Reading a nanobody interface on a bacterial vWA domain, one edit at a time

An arginine stands out on the surface of this target: a long, positively charged side chain on a helix, with small residues such as alanine, serine and glycine close by. What should a binder place around it? The target is a vWA domain-containing protein from Streptomyces, and the binder is a nanobody, a single antibody domain that usually makes contact through three loops, CDR1, CDR2 and CDR3. Structures and changes in binding alike are computed here, not measured.

Target sequence: MERLVADYGDPARASTDQVVFLLDFSRSMRGERIAELRSAFAGLSGADPTSTGKFARFYCGERLTVVRFGGGVLEERTVTVRGDGDRRTLDKVVADGGFDDSTAVWSALDRGYAIAADAVADEPQRSVSIVLMTDGESNSGIGYEEFLRRHGRLGAAVREVPTFSVHFGEADAGSLKRAAAATGGRMVDANLSSLSDAFKEIRGCH
Starting nanobody: QVQLQESGGGLVQAGGSLRLSCAASGNTSGLYAMGWYRQAPGKEREFVAAILWDGIATYADSVKGRFTISRDNAKNTVYLQMNSLKPEDTAVYYCASFFKKYWGQGTQVTVSS

Computed backbone of the complex, before any changes:
């Protein structure tokens, strides 16, 4: 119990948390799905002032990383968030980004774990979560088995970083379920109750 | 309990303009993202546009450049400015909250040639 107070309730520790968003900007995401993604991003990143809960109301210097991906990384930005202005940079990445014809889910996850590894190496007590937002199966980049091999070679603290996979629409959820099983996270449907539950597990300022 | 009420529909000639409004009342918490959908006769309901509380907007490809979504948070109202209207824009237009939990009753837009 003492370590939990040091991990989450400690104001000094809360400022080191990081959330890595892996956002699918493949062509199929245009229209309604990107609108759903942007809304889910706002809720899970704490930008939605209408969401309840402690995670969204306190900007204590958490790090938020956005990776837009298609067939590879399209854009990557990390900010330390202390207020709404800091998040505007990330909002632009999500709002203004172009789309790609390919989807490389496992390569995006591999990049997410590389970012997590750097974050943990820099600050070993840092709590990292990965949020994957996609509507489809991977059709480019490394495959699932290669991802598993690379993930398995990570240090224990990094391997244990959970991935929360947000699923949009009626697309095949198989890859997202496999990602959740492999990483100790879970698949979250893009609906109000599922995102609310995931929000409770994703770190924010207390 | 959120109630969404659309207004501003009607008959307009091709090339014309209409402005739709969606007023939200009741417990408006959770209305961070609002949107417009439309349903033409015999077709499935389709996405038109969405807007976040901070004004960031997303459009369907078929309306991009012609339609503009906006909101007035003080009035809890979302607007859809529809320019350069085409007969294929004829539909019942619905306002909806994020994740489509709350829906308005719809307003008819008819674009004549």
């Amino acid at each position: 119990m003492e370590r939990l107070v040091a991990d989450y309730g400690d104001p000094a520790r809360a400022s080191t948390d990081q959330v890595v968003f892996l956002l699918d900007f493949s062509r199929s995401m245009r229209g309604e799905r990107i609108a759903e993604l942007r809304s889910a991003f706002a809720g899970l990143s704490g930008a939605d002032p209408t969401s309840t809960g402690k995670f969204a109301r306190f900007y204590c210097g958490e790090r938020l990383t956005v990776v837009r991906f298609g067939g590879g990384v399209l854009e990557e930005r990390t900010v330390t968030v202390r207020g709404d202005g800091d998040r505007r940079t990330l909002d632009k990445v999500v709002a203004d980004g172009g789309f790609d014809d390919s989807t490389a889910v496992w390569s995006a996850l591999d990049r997410g774990y590389a970012i997590a590894a750097d974050a943990v190496a820099d600050e070993p007590q840092r709590s990292v979560s990965i949020v994957l937002m996609t509507d489809g199966e991977s059709n480019s980049g490394i495959g699932y088995e290669e991802f598993l091999r690379r993930h398995g070679r990570l240090g224990a603290a990094v391997r244990e970083v959970p991935t929360f996979s947000v699923h949009f629409g009626e697309a095949d959820a198989g890859s997202l379920k496999r990602a959740a099983a492999a990483t100790g996270g879970r698949m979250v449907d893009a609906n109000l109750s599922s995102l609310s539950d995931a929000f409770k597990e994703i770190r924010g300022c207390h | 309990q959120v109630q969404l009420q659309e207004s501003g529909g009607g008959l307009v000639q091709a090339g014309g303009s209409l402005r739709l409004s969606c007023a939200a009342s009741g417990n408006t918490s959770g209305l961070y993202a609002m949107g417009w959908y439309r349903q033409a006769p015999g077709k499935e309901r389709e996405f038109v546009a969405a807007i976040l509380w901070d004004g960031i907007a997303t459009y369907a490809d078929s309306v991009k450049g012609r339609f503009t979504i906006s909101r007035d948070n003080a009035k809890n109202t979302v607007y859809l400015q529809m320019n350069s209207l085409k007969p294929e824009d004829t539909a019942v237009y619905y306002c909806a909250s994020f994740f489509k939990k709350y829906w308005g009753q719809g307003t008819q837009v008819t674009v004549s040639s």

Numbering runs sequentially along each chain. The arginine is the target's R38. In the starting model, the binder's L52 and T58, both in CDR2, contact it. CDR3 supplies F98 and F99, which lie against the target's helices, and K100, which forms a salt bridge with the target's E32. D54 in CDR2 sits near the target's D91, a like charge. Each variant below changes the best design so far, the incumbent, and replaces it only if predicted to bind better.

Is it true that F98L would leave binding to the target unaffected? No, binding is predicted to rise, and L98 joins the incumbent. Residue 98 is in CDR3. The phenylalanine lies against the target's E36 and S39; the leucine touches A35 and E36, and neighboring F99 gains contact with E36. F47 loses A35 in exchange. A likely reason is that a smaller nonpolar side chain fits well beside the small A35.

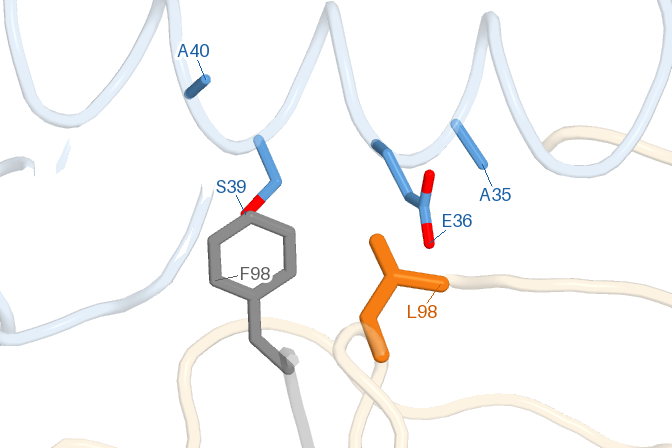
F98L, with the old side chain in gray, the new one in orange and the target's A35, E36, S39 and A40 in blue. Throughout, dashed lines are the polar contacts of just the one model drawn; the description keeps to bonds found in a majority of the models.

How would you classify the effect of K100W on binding: increased, decreased or unchanged? Decreased, by prediction, so K100 stays. This CDR3 lysine pairs its positive charge with the target's E32. Tryptophan cannot, and it rests on L192 and S193 instead. The whole pose shifts, and T58 loses its hydrogen bond to R38. The new aromatic contacts probably don't repay the lost charge pairing.

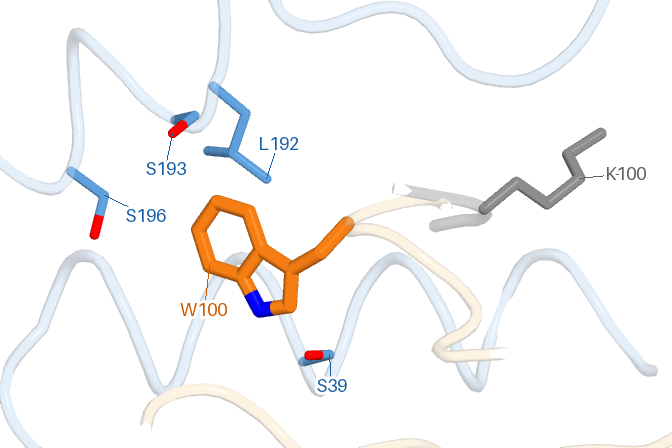
K100W, with the old binder laid onto the new pose, beside the target's S39, L192, S193 and S196.

Is it correct to say that the variant carrying L52D and I56S outperforms the incumbent? Incorrect; it is predicted to bind far worse, and both edits are dropped. Both positions are in CDR2. L52 lies along the target's R38 and S39, while I56 touches A95. The model finds no reliable placement for the variant, so there are no new contacts to read. Losing two nonpolar side chains at once may be the trouble, but this test can't divide the blame.

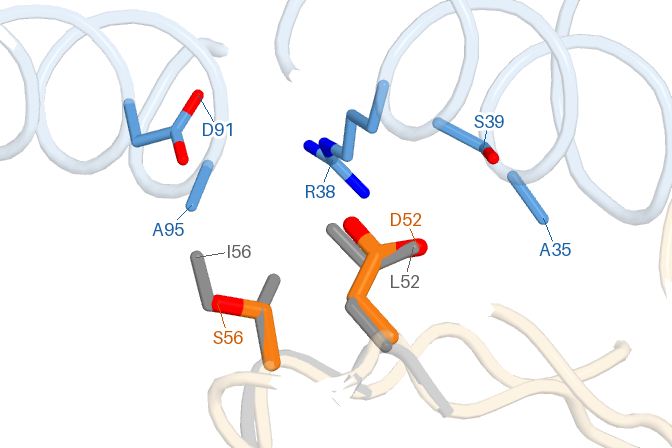
L52D and I56S, laid onto the earlier design's pose, near the target's A35, R38, S39, D91 and A95.

Would A50K leave binding unaffected? No, a large drop is predicted, and A50 remains. This small CDR2 residue has only a slight contact with the target's A35. With lysine there, the model can't settle on a way for the two proteins to meet. Since this edit is alone, the loss belongs to it; a long, charged side chain is probably too bulky for a spot that alanine fills.

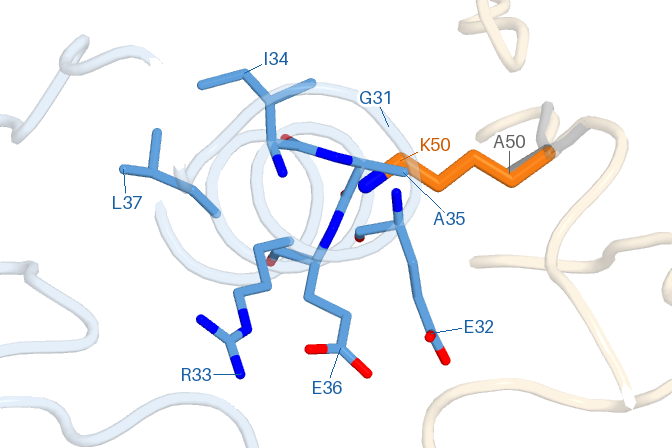
A50K, laid onto the earlier design's pose, near the target's G31, E32, R33, I34, A35, E36 and L37.

Now take L98Y with F99I, neighbors in CDR3. Is predicted binding increased, decreased or unchanged? Decreased, and the incumbent stands. Y98 looks well placed: it keeps A35 and E36, adds S39, and its side chain hydrogen-bonds to the backbone of E32 and E36. F99, however, gives up E36, S39 and A190 when it becomes isoleucine, which touches L192. The loss of the aromatic ring at 99 may outweigh the gains at 98, though the pair was never separated.

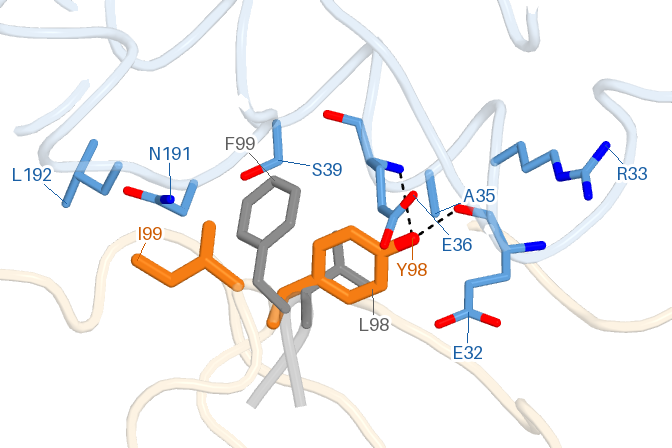
L98Y and F99I beside the target's E32, R33, A35, E36, S39, N191 and L192.

Does the variant with L52F and T58V, both in CDR2, outperform the incumbent? Correct; it is predicted to bind better and takes over. F52 keeps R38 and trades S39 for A35. V58 gives up T58's hydrogen bond to R38 and lies against G31 and I34. Meanwhile Y32 in CDR1 forms its own hydrogen bond to R38, and the backbones of G30 and the target's T50 bond to each other. The larger nonpolar surface at 52 may help, but the two edits share the credit.

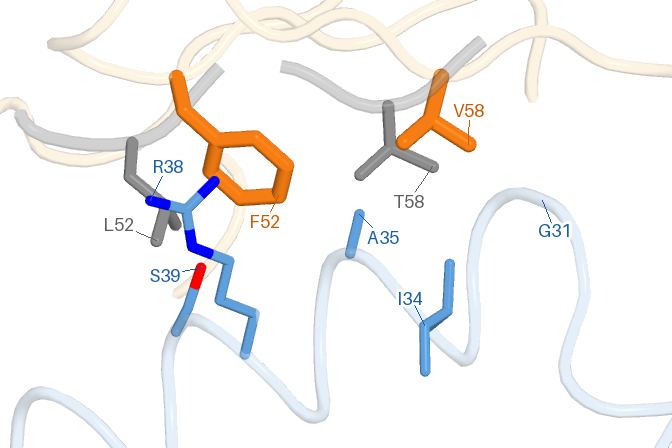
L52F and T58V beside the target's G31, I34, A35, R38 and S39.

Would D54L leave binding to the target unaffected? No, it is predicted to fall a long way, so D54 stays. In the incumbent, this CDR2 aspartate forms a salt bridge with R38, although it also sits near the like-charged D91. One might expect leucine to relieve that repulsion. Instead, the model loses any dependable pose. With no other edit involved, the likely reason is that leucine can't pair with R38's positive charge.

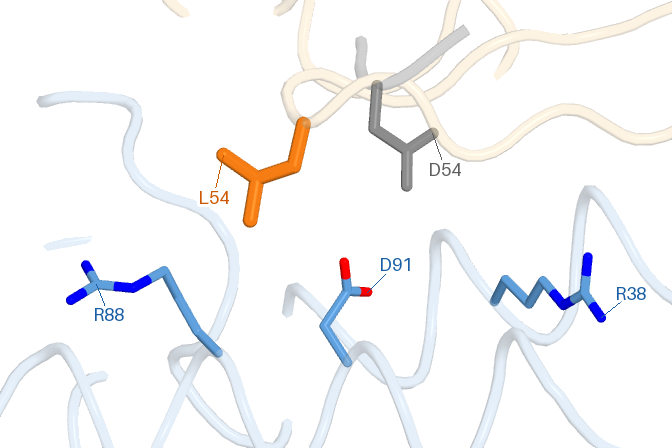
D54L beside the target's R38, R88 and D91.

Classify the effect of I56S together with L98F: increased, decreased or unchanged? Increased, according to the prediction, and both edits are kept. At 56, in CDR2, isoleucine makes only glancing contact with R38 and A95, while serine hydrogen-bonds to R38. At 98, phenylalanine returns and touches both A35 and E36, where leucine had held only A35. The backbone of L31 also bonds to T50, though G30 loses its backbone-to-backbone bond there. Serine's polarity plausibly suits R38, but neither edit can claim the gain alone.

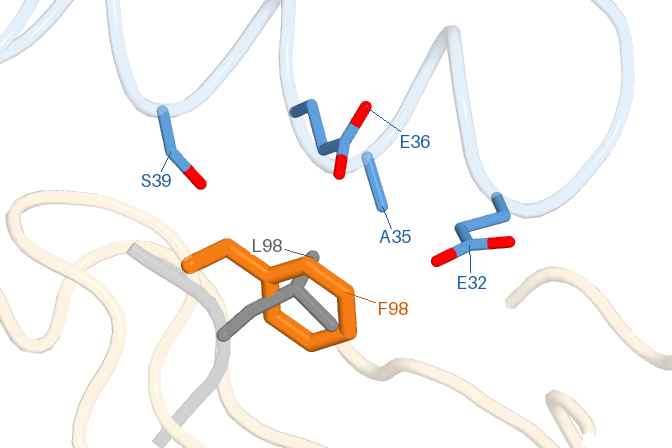
L98F beside the target's E32, A35, E36 and S39.

Is it correct that a variant with G30N and F52E outperforms this incumbent? Incorrect; it is predicted to be far worse, and neither edit is kept. In CDR1, the backbone of G30 hydrogen-bonds to T50 and S51. In CDR2, F52 lies against A35 and R38. No trustworthy pose emerges for the variant. Glutamate's charge might seem welcome near R38, yet it replaces a broad nonpolar ring, which may cost more; G30N could also contribute.

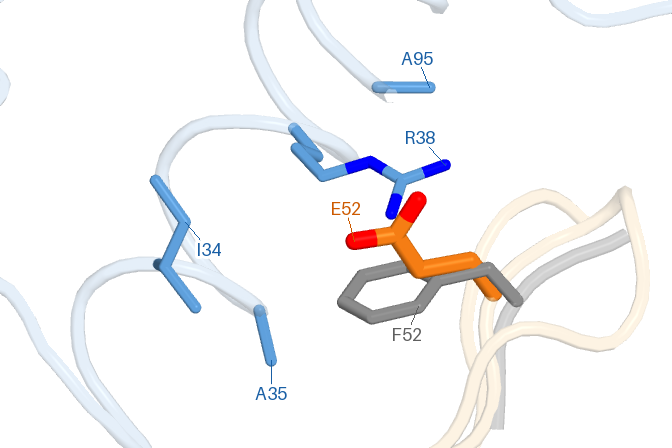
F52E, laid onto the earlier design's pose, near the target's I34, A35, R38 and A95.

Would Y32N and A33L, side by side in CDR1, leave binding unaffected? No, a drop is predicted, and the incumbent holds. Y32 hydrogen-bonds to R38 and D91 and also covers A42, D48 and P49. N32 reaches only S39 and D48. L33 gains firmer contact with A35 and S39, but the pose shifts and the backbone bonds from G30 and L31 to T50 vanish. Asparagine's smaller, non-aromatic side chain probably can't cover what tyrosine does; the share due to A33L is unclear.

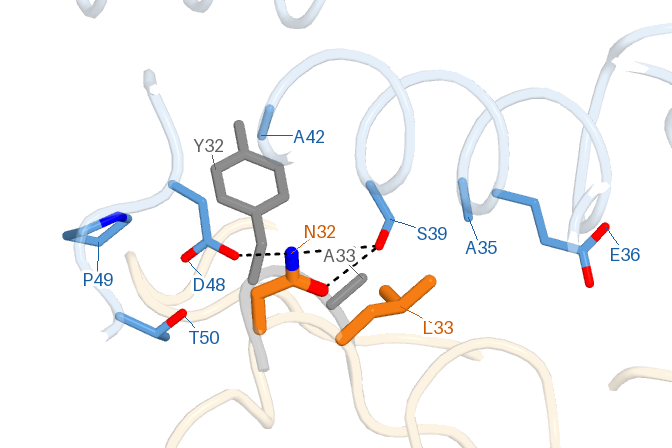
Y32N and A33L beside the target's A35, E36, S39, A42, D48, P49 and T50.

What about S29Q with A33L, also in CDR1: increased, decreased or unchanged? Decreased, the model predicts, so both original residues stay. Position 29 only grazes the target before and after. L33 again settles against A35 and S39, and again the backbone bonds from G30 and L31 to T50 are lost, along with Y32's hydrogen bond to R38. The bulkier leucine may push the loop out of place, though S29Q can't be cleared.

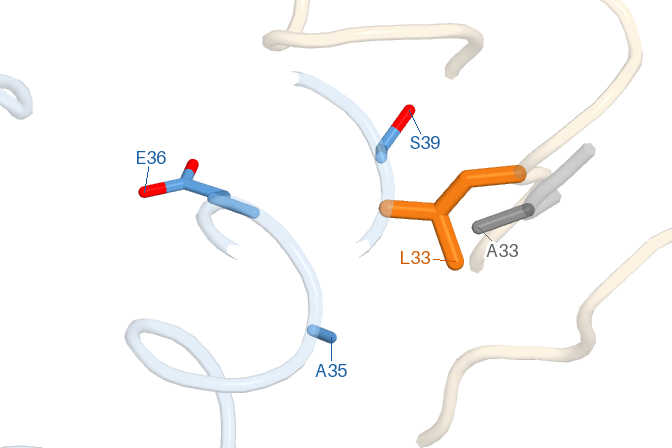
A33L beside the target's A35, E36 and S39.

Does the variant with S29T and F99S outperform the incumbent? Incorrect; it is predicted to underperform, and it is set aside. T29 in CDR1 touches T50 as faintly as serine did. The visible change is in CDR3, where F99 covers S39, A40, G43, L192 and S196, and S99 has only a trace of contact with L192. The likeliest reason is that serine is too small and polar to replace that nonpolar ring.

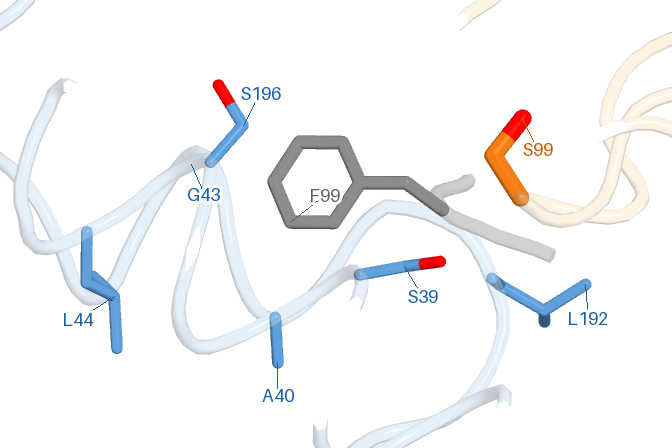
F99S beside the target's S39, A40, G43, L44, L192 and S196.

Would F52P and F98T, one in CDR2 and one in CDR3, leave binding unaffected? No, a severe drop is predicted, and both phenylalanines stay. F52 lies against A35 and R38, F98 against A35 and E36, so both rings meet at A35. The model no longer finds a believable pose. Shrinking two aromatic side chains together probably removes too much nonpolar surface, but the test doesn't say which matters more.

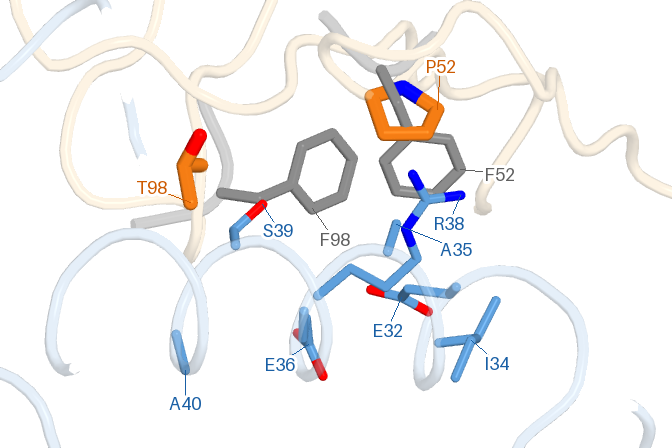
F52P and F98T, laid onto the earlier design's pose, near the target's E32, I34, A35, E36, R38, S39 and A40.

How does A33K with F52G affect binding: increased, decreased or unchanged? Decreased, and by a wide margin in the prediction, so the incumbent is untouched. A33 in CDR1 lightly brushes A35 and S39, while F52 in CDR2 covers A35 and R38. Again no pose can be relied on. Glycine has no side chain to replace the ring, which may explain much of the loss, but lysine's added length and charge are also suspects.

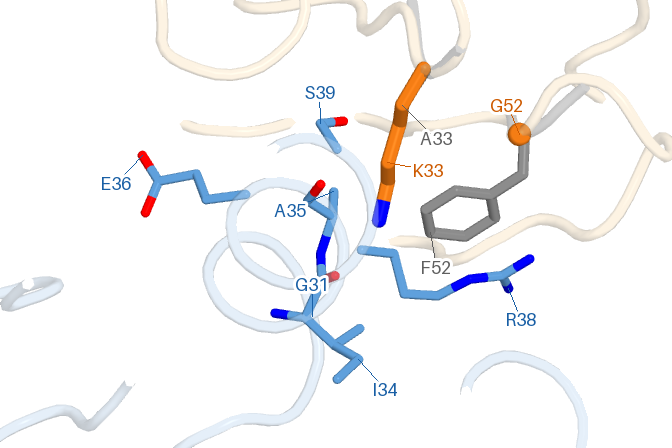
A33K and F52G, laid onto the earlier design's pose, near the target's G31, I34, A35, E36, R38 and S39.

Is it correct that T28S with F99S outperforms the incumbent? Incorrect; weaker binding is predicted, and neither edit is adopted. S28 in CDR1 meets T50 as lightly as threonine did. S99 again loses nearly all of the phenylalanine's contact, keeping slight touches on N191 and L192. The backbone bonds from G30 and L31 to T50 disappear too. Serine's small size at 99 is the more likely cause, though T28S is not ruled out.

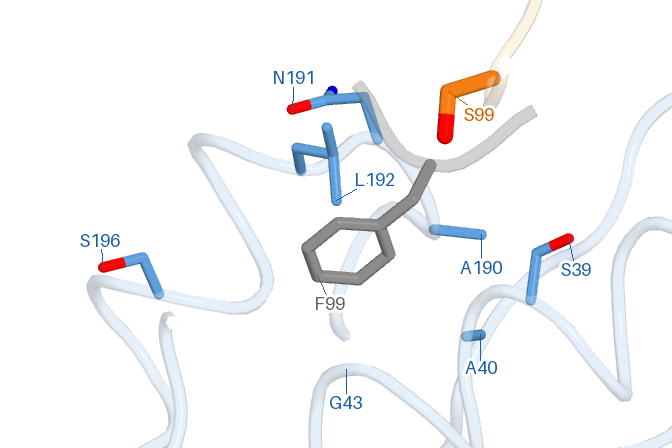
F99S beside the target's S39, A40, G43, A190, N191, L192 and S196.

The best design is therefore the one that adopted I56S and L98F. It differs from the start by L52F, I56S and T58V, since position 98 has returned to phenylalanine, and it is predicted to bind far better than the start.

Final nanobody: QVQLQESGGGLVQAGGSLRLSCAASGNTSGLYAMGWYRQAPGKEREFVAAIFWDGSAVYADSVKGRFTISRDNAKNTVYLQMNSLKPEDTAVYYCASFFKKYWGQGTQVTVSS

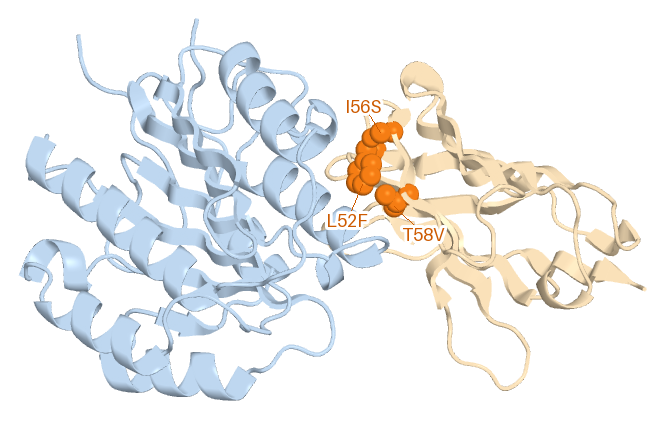
The whole final complex, with the target in pale blue, the binder in pale orange and the side chains that differ from the start as orange spheres.

What does this target want from a binder? Around its R38, the predictions favor a negative charge at 54, the clearest lesson there because D54L was tested alone. Y32 and S56 add hydrogen bonds to R38, although their edits were tested only in company. At 52, a large nonpolar side chain is favored: phenylalanine came in with a gain, while every variant with aspartate, glutamate, proline or glycine there fell far behind, always alongside another edit.

Against the helices, the predictions favor an aromatic ring at 99, since isoleucine and serine both came with losses. Position 98 favors a sizable nonpolar side chain, but the choice between leucine and phenylalanine is open: leucine won alone early on, and phenylalanine returned in a winning pair. Valine at 58 is acceptable in the best design, its own effect unproven. K100 is better kept as a positive charge; in the final model it pairs with D197, while K101 pairs with E36.

Small residues matter too. A50 should not become lysine, and A33 is best left alone, since leucine and lysine there appeared only in losing variants. The backbone bonds from G30 and L31 to T50 also seem worth protecting. Above all, the predictions warn against trading nonpolar bulk for small or charged side chains at 52, or removing the charge at 54.